# A nanobody against a RinA family phage activator

The target is a RinA family phage transcriptional activator from Garciella nitratireducens, or possibly one domain of it: MNNMYKKTIRLLGDYNAMKAHIQKLKRDIENIDYIGVSASSTEDTVSKTNKFYSAVENEVVDREKFVENTTKEIKRLELEVKNIDEAYKILSDKEKKVIKLKYFETNNNEWFKIAWKVGYSEQHCRRIRNHAVKKMEKVIFGK

The starting binder is a nanobody: QVQLQESGGGLVQAGGSLRLSCAASGNTSGINSMGWYRQAPGKEREFVAAITRGGTTDYADSVKGRFTISRDNAKNTVYLQMNSLKPEDTAVYYCASVGNGYWGQGTQVTVSS

Predicted structure:
Amino acid sequence: MNNMYKKTIRLLGDYNAMKAHIQKLKRDIENIDYIGVSASSTEDTVSKTNKFYSAVENEVVDREKFVENTTKEIKRLELEVKNIDEAYKILSDKEKKVIKLKYFETNNNEWFKIAWKVGYSEQHCRRIRNHAVKKMEKVIFGK
Amino acid sequence: QVQLQESGGGLVQAGGSLRLSCAASGNTSGINSMGWYRQAPGKEREFVAAITRGGTTDYADSVKGRFTISRDNAKNTVYLQMNSLKPEDTAVYYCASVGNGYWGQGTQVTVSS
């Protein structure tokens, strides 16, 4: 209970950051071919010996390795975000509102503000959050 | 054993201003935040603005920039300055302390076009 419950809370707190990071990683892949092609074309034209071939081969391998690793990380993050989205769908309307306000809307995460927006005490909002997190934990981590 | 008393409601033309007051009396030591809800006929009660004892505020999007909530801790009184009023602001305005379950009886605000 404690370990997976705490992990679920941490995932919820990172939800927006994970979504933003996915987009940053996609841009990194998109831009690497442009940057790498430009850098390769401006390299020294004086030497066309072993030094030139070695630099070109290393750049190609490095770019393929970067794209492969970055794509794997994107897929990992996308799965985590999808798991959160699916877990959110099973929540009651009250639970959805509290979770959205606490974790998905970055400017409204104080319990005082959440309480006034939903019309419950802070203590009651925390109880609703705790019940919601237990439900989401089961969906995300599955037993 | 806390009573919340609203005052300052009334009829005003669109574009006008009103200032609502809410005085808390009784054992107020447990009250941290106070604020306002409103309810128009046939609609659900909605959040308007709230303020903590330390002065932190929050507003509904529909009133940001037009309404200002403030607090006099010595008097246990909260004020809502309502400027640039619109017909859609017409409602009964309730003072509340949501965390403690205290509600005023409400004061009518009517904005004519």

Numbering runs sequentially along each chain, not by an antibody scheme. All structures and outcomes here come from computed models of the interface, not from measurements.

The site comprises the target's helical residues F112, K113, A115, W116, K117 and E122, and its loop residues E110, G119, Y120 and S121. At the start, the target's W116 lies against the binder's S33, Y37, F47, A50, A96 and V98, with hydrogen bonds from S33 and Y37. The binder's CDR2 meets F112, K113 and K117, while its CDR3 reaches G119 and Y120.

Each round makes swaps in the template, the best binder so far, and is judged against it.

## Around the target's W116

Round 1 swaps Y to F at position 59 and V to Y at position 98, and is predicted to be harmful. The binder's Y59 has no steady contact, whereas V98 rests against the target's W116, G119 and Y120. The variant cannot be placed reliably, so crowding by the new tyrosine is only a guess.

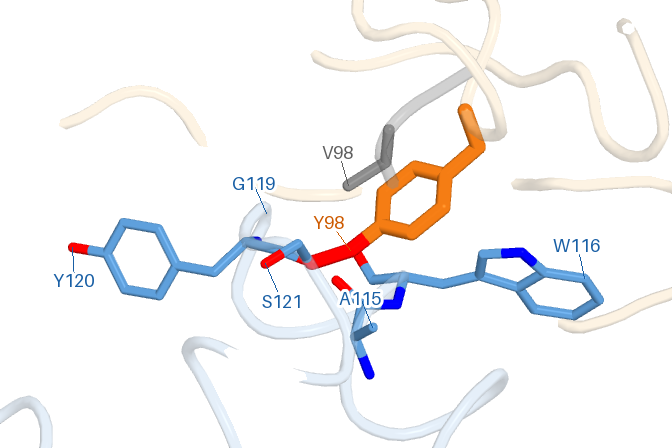
V to Y at position 98 near the target's W116, G119 and Y120, with the old side chain gray, the new one orange and target residues blue. Throughout, dashed lines are the polar contacts of just the one model drawn; the discussion ignores those that don't recur across predictions.

Round 2 pairs S to F at position 33 with T to N at position 57, also predicted to be harmful. The binder's S33 touches the target's F112 and hydrogen-bonds to W116, while T57 only grazes F112 and K113. No dependable pose emerges, but phenylalanine adds bulk and lacks serine's hydroxyl.

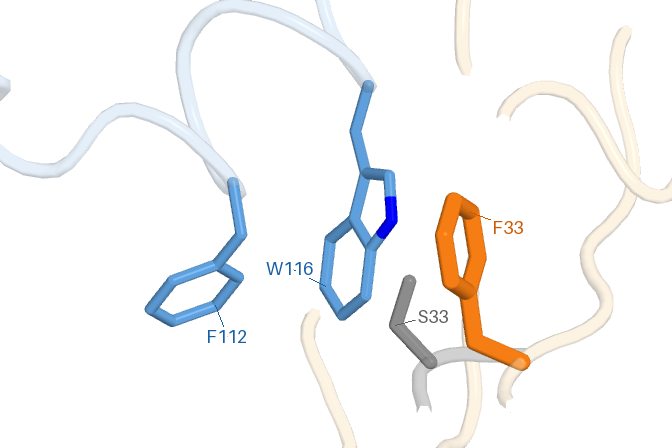
S to F at position 33, beside the target's F112 and W116.

In round 3, G to S at position 35 with A to T at position 50 is predicted to be very harmful. The binder's G35 brushes the target's W116, and A50 sits against both F112 and W116. Both side chains grow and gain a hydroxyl, which may suit these rings poorly, though the variant's position is uncertain.

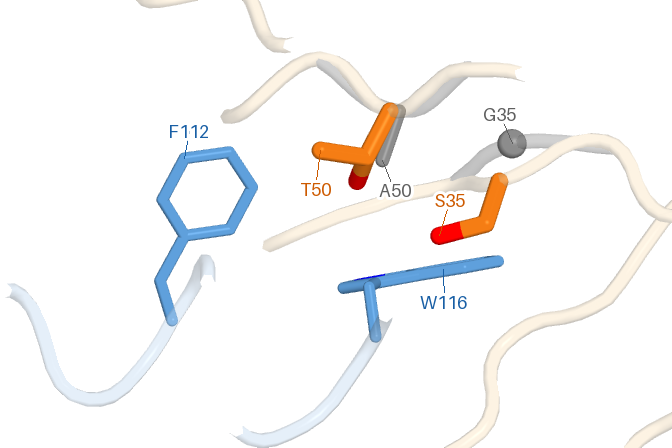
A to T at position 50 and G to S at position 35, laid onto the template's pose by the target's F112 and W116.

Round 4 tries G to P at position 35 and S to Y at position 97, and is predicted to be harmless. Proline meets the target's W116 more fully than glycine, while tyrosine loses serine's faint touch there. Elsewhere the binder gains contacts with W116 and G119 and loses some with F112 and K113. The exchanges seem to cancel, and the template stays.

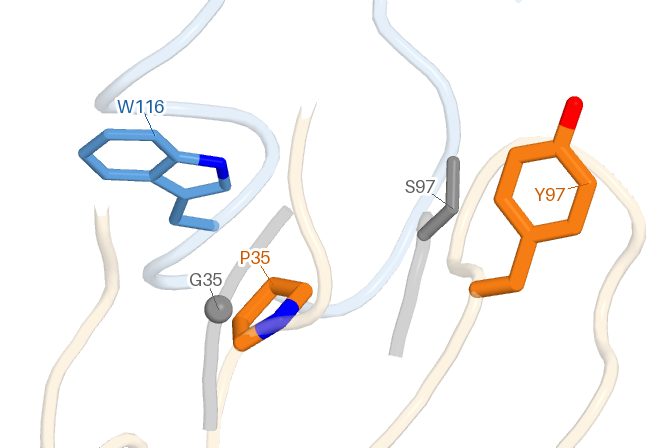
G to P at position 35 and S to Y at position 97, with the target's W116.

Round 5, A to I at position 96 with S to G at position 97, is predicted to be very harmful. The binder's A96 lies directly against the target's W116, with S97 at its fringe. Isoleucine could crowd the ring, or glycine could loosen CDR3; without a trustworthy pose, we cannot tell.

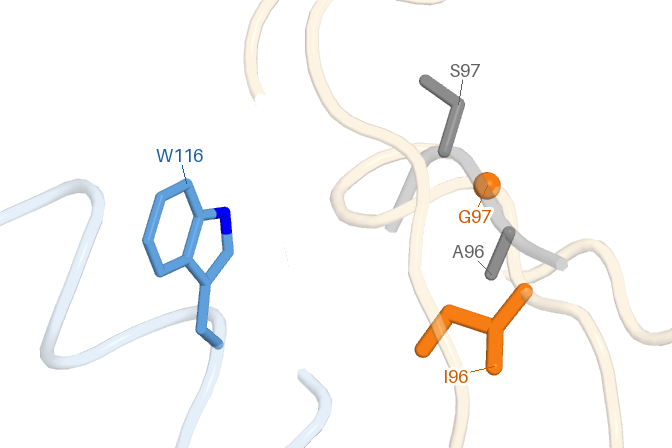
A to I at position 96 and S to G at position 97, near the target's W116.

## Facing the target's K113 and K117

Round 6 makes a single swap, D to N at position 58, predicted to be harmful. The binder's D58 touches the target's K113 and forms a salt bridge with K117. Asparagine keeps the shape and polarity but drops the charge, and the complex no longer settles convincingly.

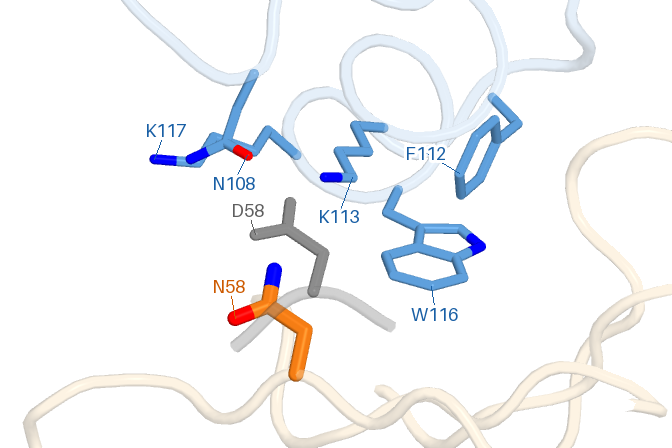
D to N at position 58, with the target's F112, K113 and K117.

In round 7, D to V at position 58 is predicted to be helpful. Valine also gives up the salt bridge, but it keeps contact with the target's K113 and adds F112. Nonpolar packing against the ring and the lysine's carbon chain apparently more than repays the lost charge, which asparagine could not do. V58 enters the template.

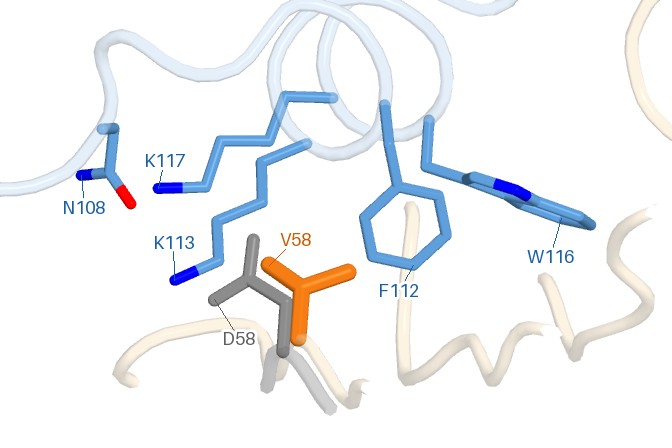
D to V at position 58, with the target's F112, K113 and K117.

## The flanks of the target's F112 and W116

Round 8 swaps V to I at position 98 and is predicted to be very harmful. Valine lies against the target's W116, G119 and Y120; with just one more carbon, the binder has no reliable placement. The contacts do not explain so large an effect.

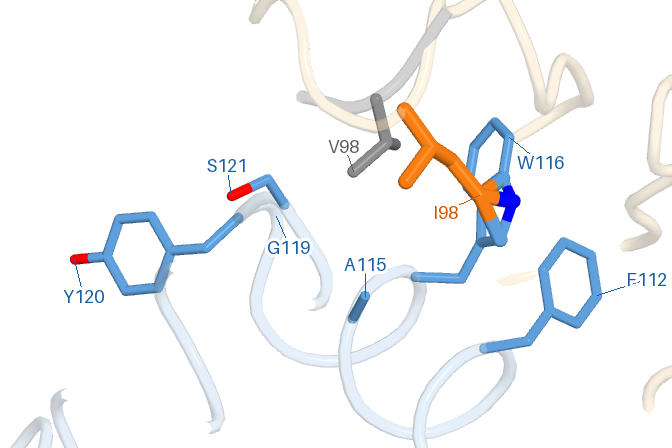
V to I at position 98, among the target's A115, W116, G119 and Y120.

G to H at position 35, in round 9, is likewise predicted to be very harmful. Glycine only skims the target's W116, and the histidine variant finds no clear pose. Since proline was tolerated in round 4, the space may take a compact residue but not a projecting ring.

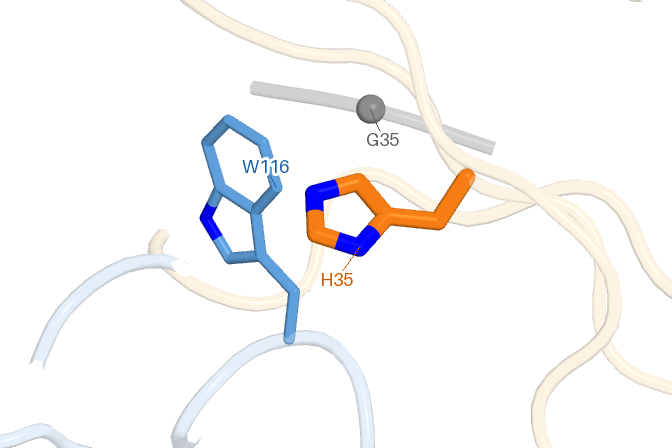
G to H at position 35, next to the target's W116.

Round 10 combines S to D at position 33 with T to Y at position 56, a pair predicted to be very harmful. Both original residues touch the target's F112, and S33 also hydrogen-bonds to W116. A charge against these rings could be costly, as could tyrosine's bulk, but the modelled complex is too uncertain to say.

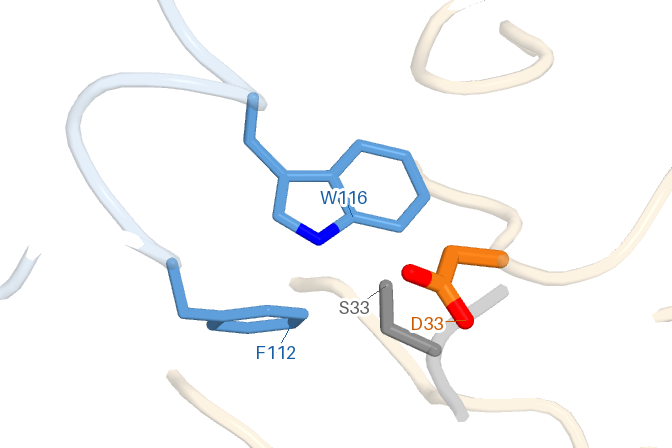
S to D at position 33, beside the target's F112 and W116.

Round 11 brings T to S at position 52 and V to I at position 98, together predicted to be helpful. Serine keeps threonine's contact with the target's F112. Isoleucine stays on W116 and exchanges G119 and Y120 for A115. The same isoleucine was damaging alone in round 8, so its effect depends on position 52; perhaps the smaller serine lets the binder seat differently. Both swaps join the template.

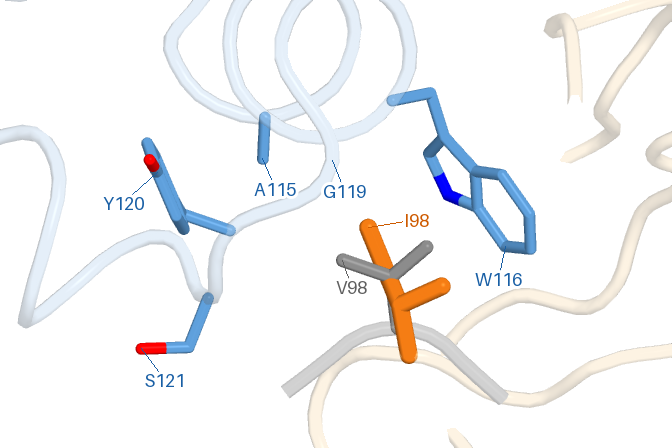
V to I at position 98, with the target's A115, W116, G119 and Y120.

## CDR2 along the target's helix

In round 12, A to W at position 50 with V to D at position 58 is predicted to be very harmful. Tryptophan extends alanine's contact with the target's W116 to F112 and K113, but the binder shifts. Aspartate holds neither of valine's contacts and does not recover its salt bridge. CDR3 gains contacts with the target's G119, Y120 and E122, while the binder's S52 and T56 leave F112 and its F47 leaves K117. The large ring probably levers the binder out of place.

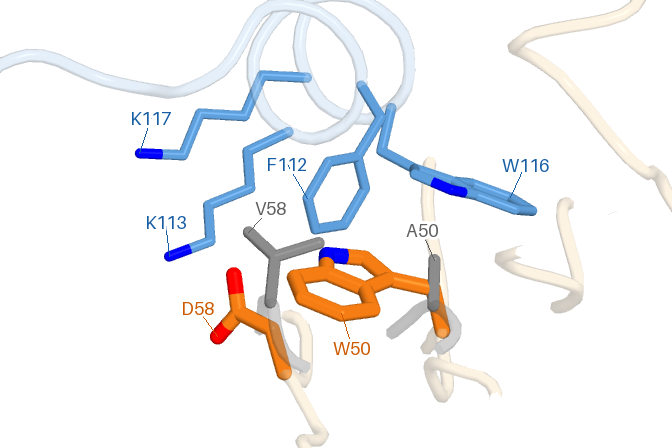
A to W at position 50 and V to D at position 58, with the target's F112, K113, W116 and K117.

Round 13 swaps I to M at position 51 and Y to F at position 59, and is predicted to be harmless. Before and after, these positions only brush the target's F112 and K117 respectively, so the template is kept. Tolerance of F59 here points toward Y98 as the trouble in round 1.

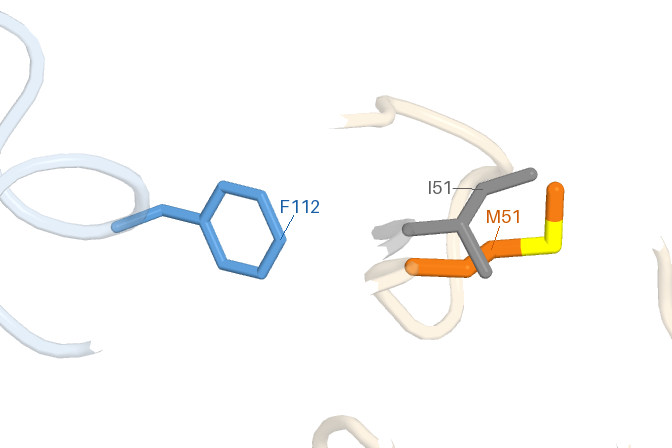
I to M at position 51, near the target's F112.

Round 14, A to V at position 50 with S to K at position 52, is predicted to be very harmful. In the template, A50 meets the target's W116 and S52 meets F112. Both side chains grow, and lysine brings positive charge toward a lysine-rich helix, but there is no credible pose to check either idea.

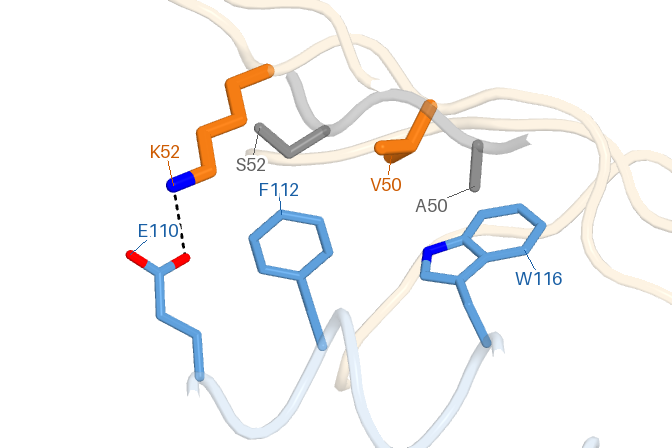
S to K at position 52 and A to V at position 50, with the target's E110, F112 and W116.

## Across the site, from the target's F112 to E122

In round 15, S to E at position 52 with G to N at position 99 is predicted to be helpful. Glutamate keeps serine's contact with the target's F112. Where glycine merely grazed S121, asparagine lies against the target's E122 and hydrogen-bonds to its backbone and side chain. These bonds plausibly explain the gain, though neither swap is tested alone. Both pass into the template.

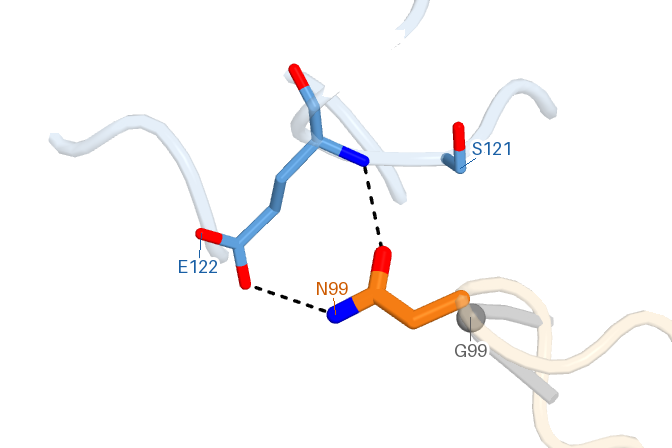
G to N at position 99, with the target's S121 and E122.

Round 16 tries E to M at position 52 and I to F at position 98, and is predicted to be very harmful. The binder's E52 touches the target's F112, and I98 sits against A115 and W116. The variant's placement is unreliable, but as in round 1, an aromatic ring at 98 may be too large.

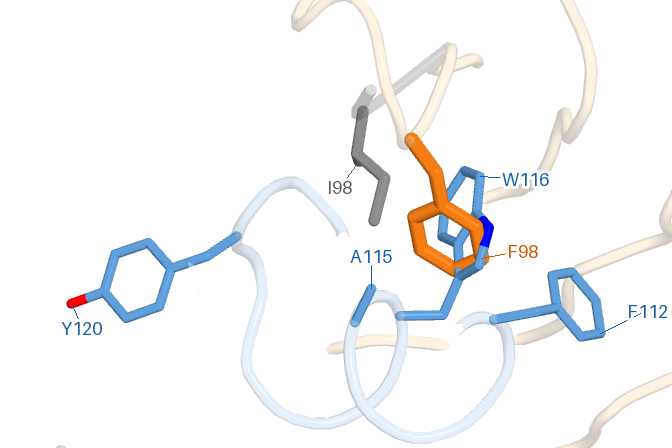
I to F at position 98, laid onto the template's pose near the target's A115, W116 and Y120.

A to V at position 50, alone in round 17, is predicted to be very harmful. Valine touches the target's F112 and W116 just as alanine does, yet the binder's T56 loses F112 and its N99 loses packing against E122. Extra bulk here seems to disturb both ends of the interface, consistent with the threonine and tryptophan variants.

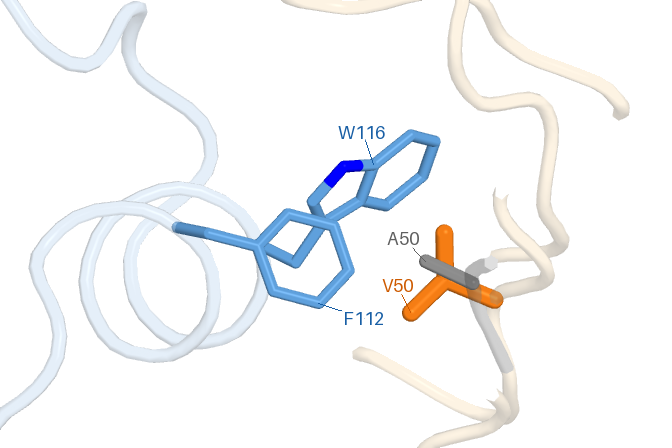
A to V at position 50, against the target's F112 and W116.

Round 18 pairs T to D at position 56 with I to Q at position 98, and is predicted to be harmful. Aspartate stays on the target's F112 and forms a salt bridge with K113, but sits near the like-charged E110. Glutamine keeps isoleucine's contacts and adds hydrogen bonds to the backbone of the target's A115 and Y120. Meanwhile the binder's S33, A50 and V58 all lose F112, so lost packing and repulsion may outweigh the new bonds.

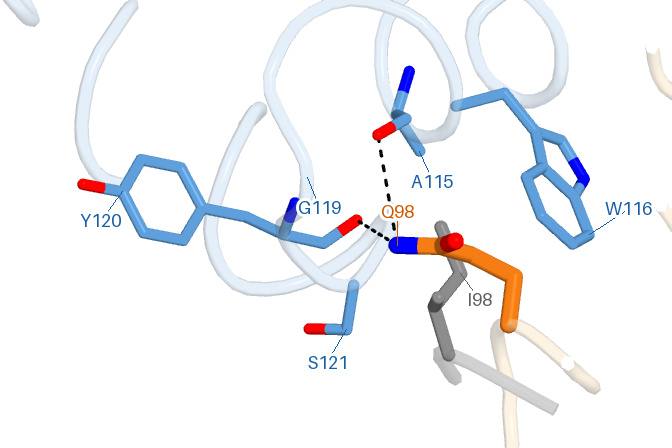
I to Q at position 98, with the target's A115, W116 and Y120.

## What this target wants

The best design is the template from round 15: QVQLQESGGGLVQAGGSLRLSCAASGNTSGINSMGWYRQAPGKEREFVAAIERGGTTVYADSVKGRFTISRDNAKNTVYLQMNSLKPEDTAVYYCASINNGYWGQGTQVTVSS

It differs from the start by T to E at position 52, D to V at position 58, V to I at position 98 and G to N at position 99. It is predicted to be far better than the start, with moderate confidence in the modelled interface.

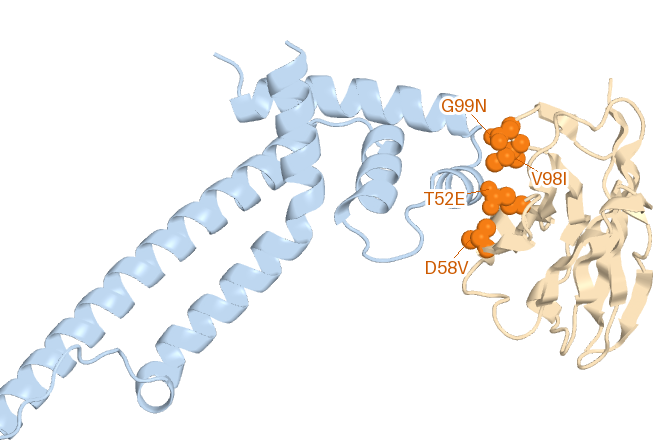
The final complex, target pale blue and binder pale orange, with side chains that differ from the start as orange spheres.

The predictions favor a close fit around the target's F112 and W116. On the binder, that means small residues at 33, 35, 50 and 96, especially alanine at 50, with S33 and Y37 hydrogen-bonding to W116 and F47 lying against W116 and K117. They favor valine at 58 over a salt bridge, and a branched aliphatic residue at 98, with isoleucine depending on position 52. Serine or glutamate at 52, along with T56, maintains contact with the target's F112, while asparagine at 99 offers hydrogen bonds to its E122.

The models argue against enlarging position 50, placing aromatic rings at 33, 35 or 98, and gaining polar contacts at the expense of packing around the target's F112. The cautions about 33 and 98 rest on paired swaps and are less certain.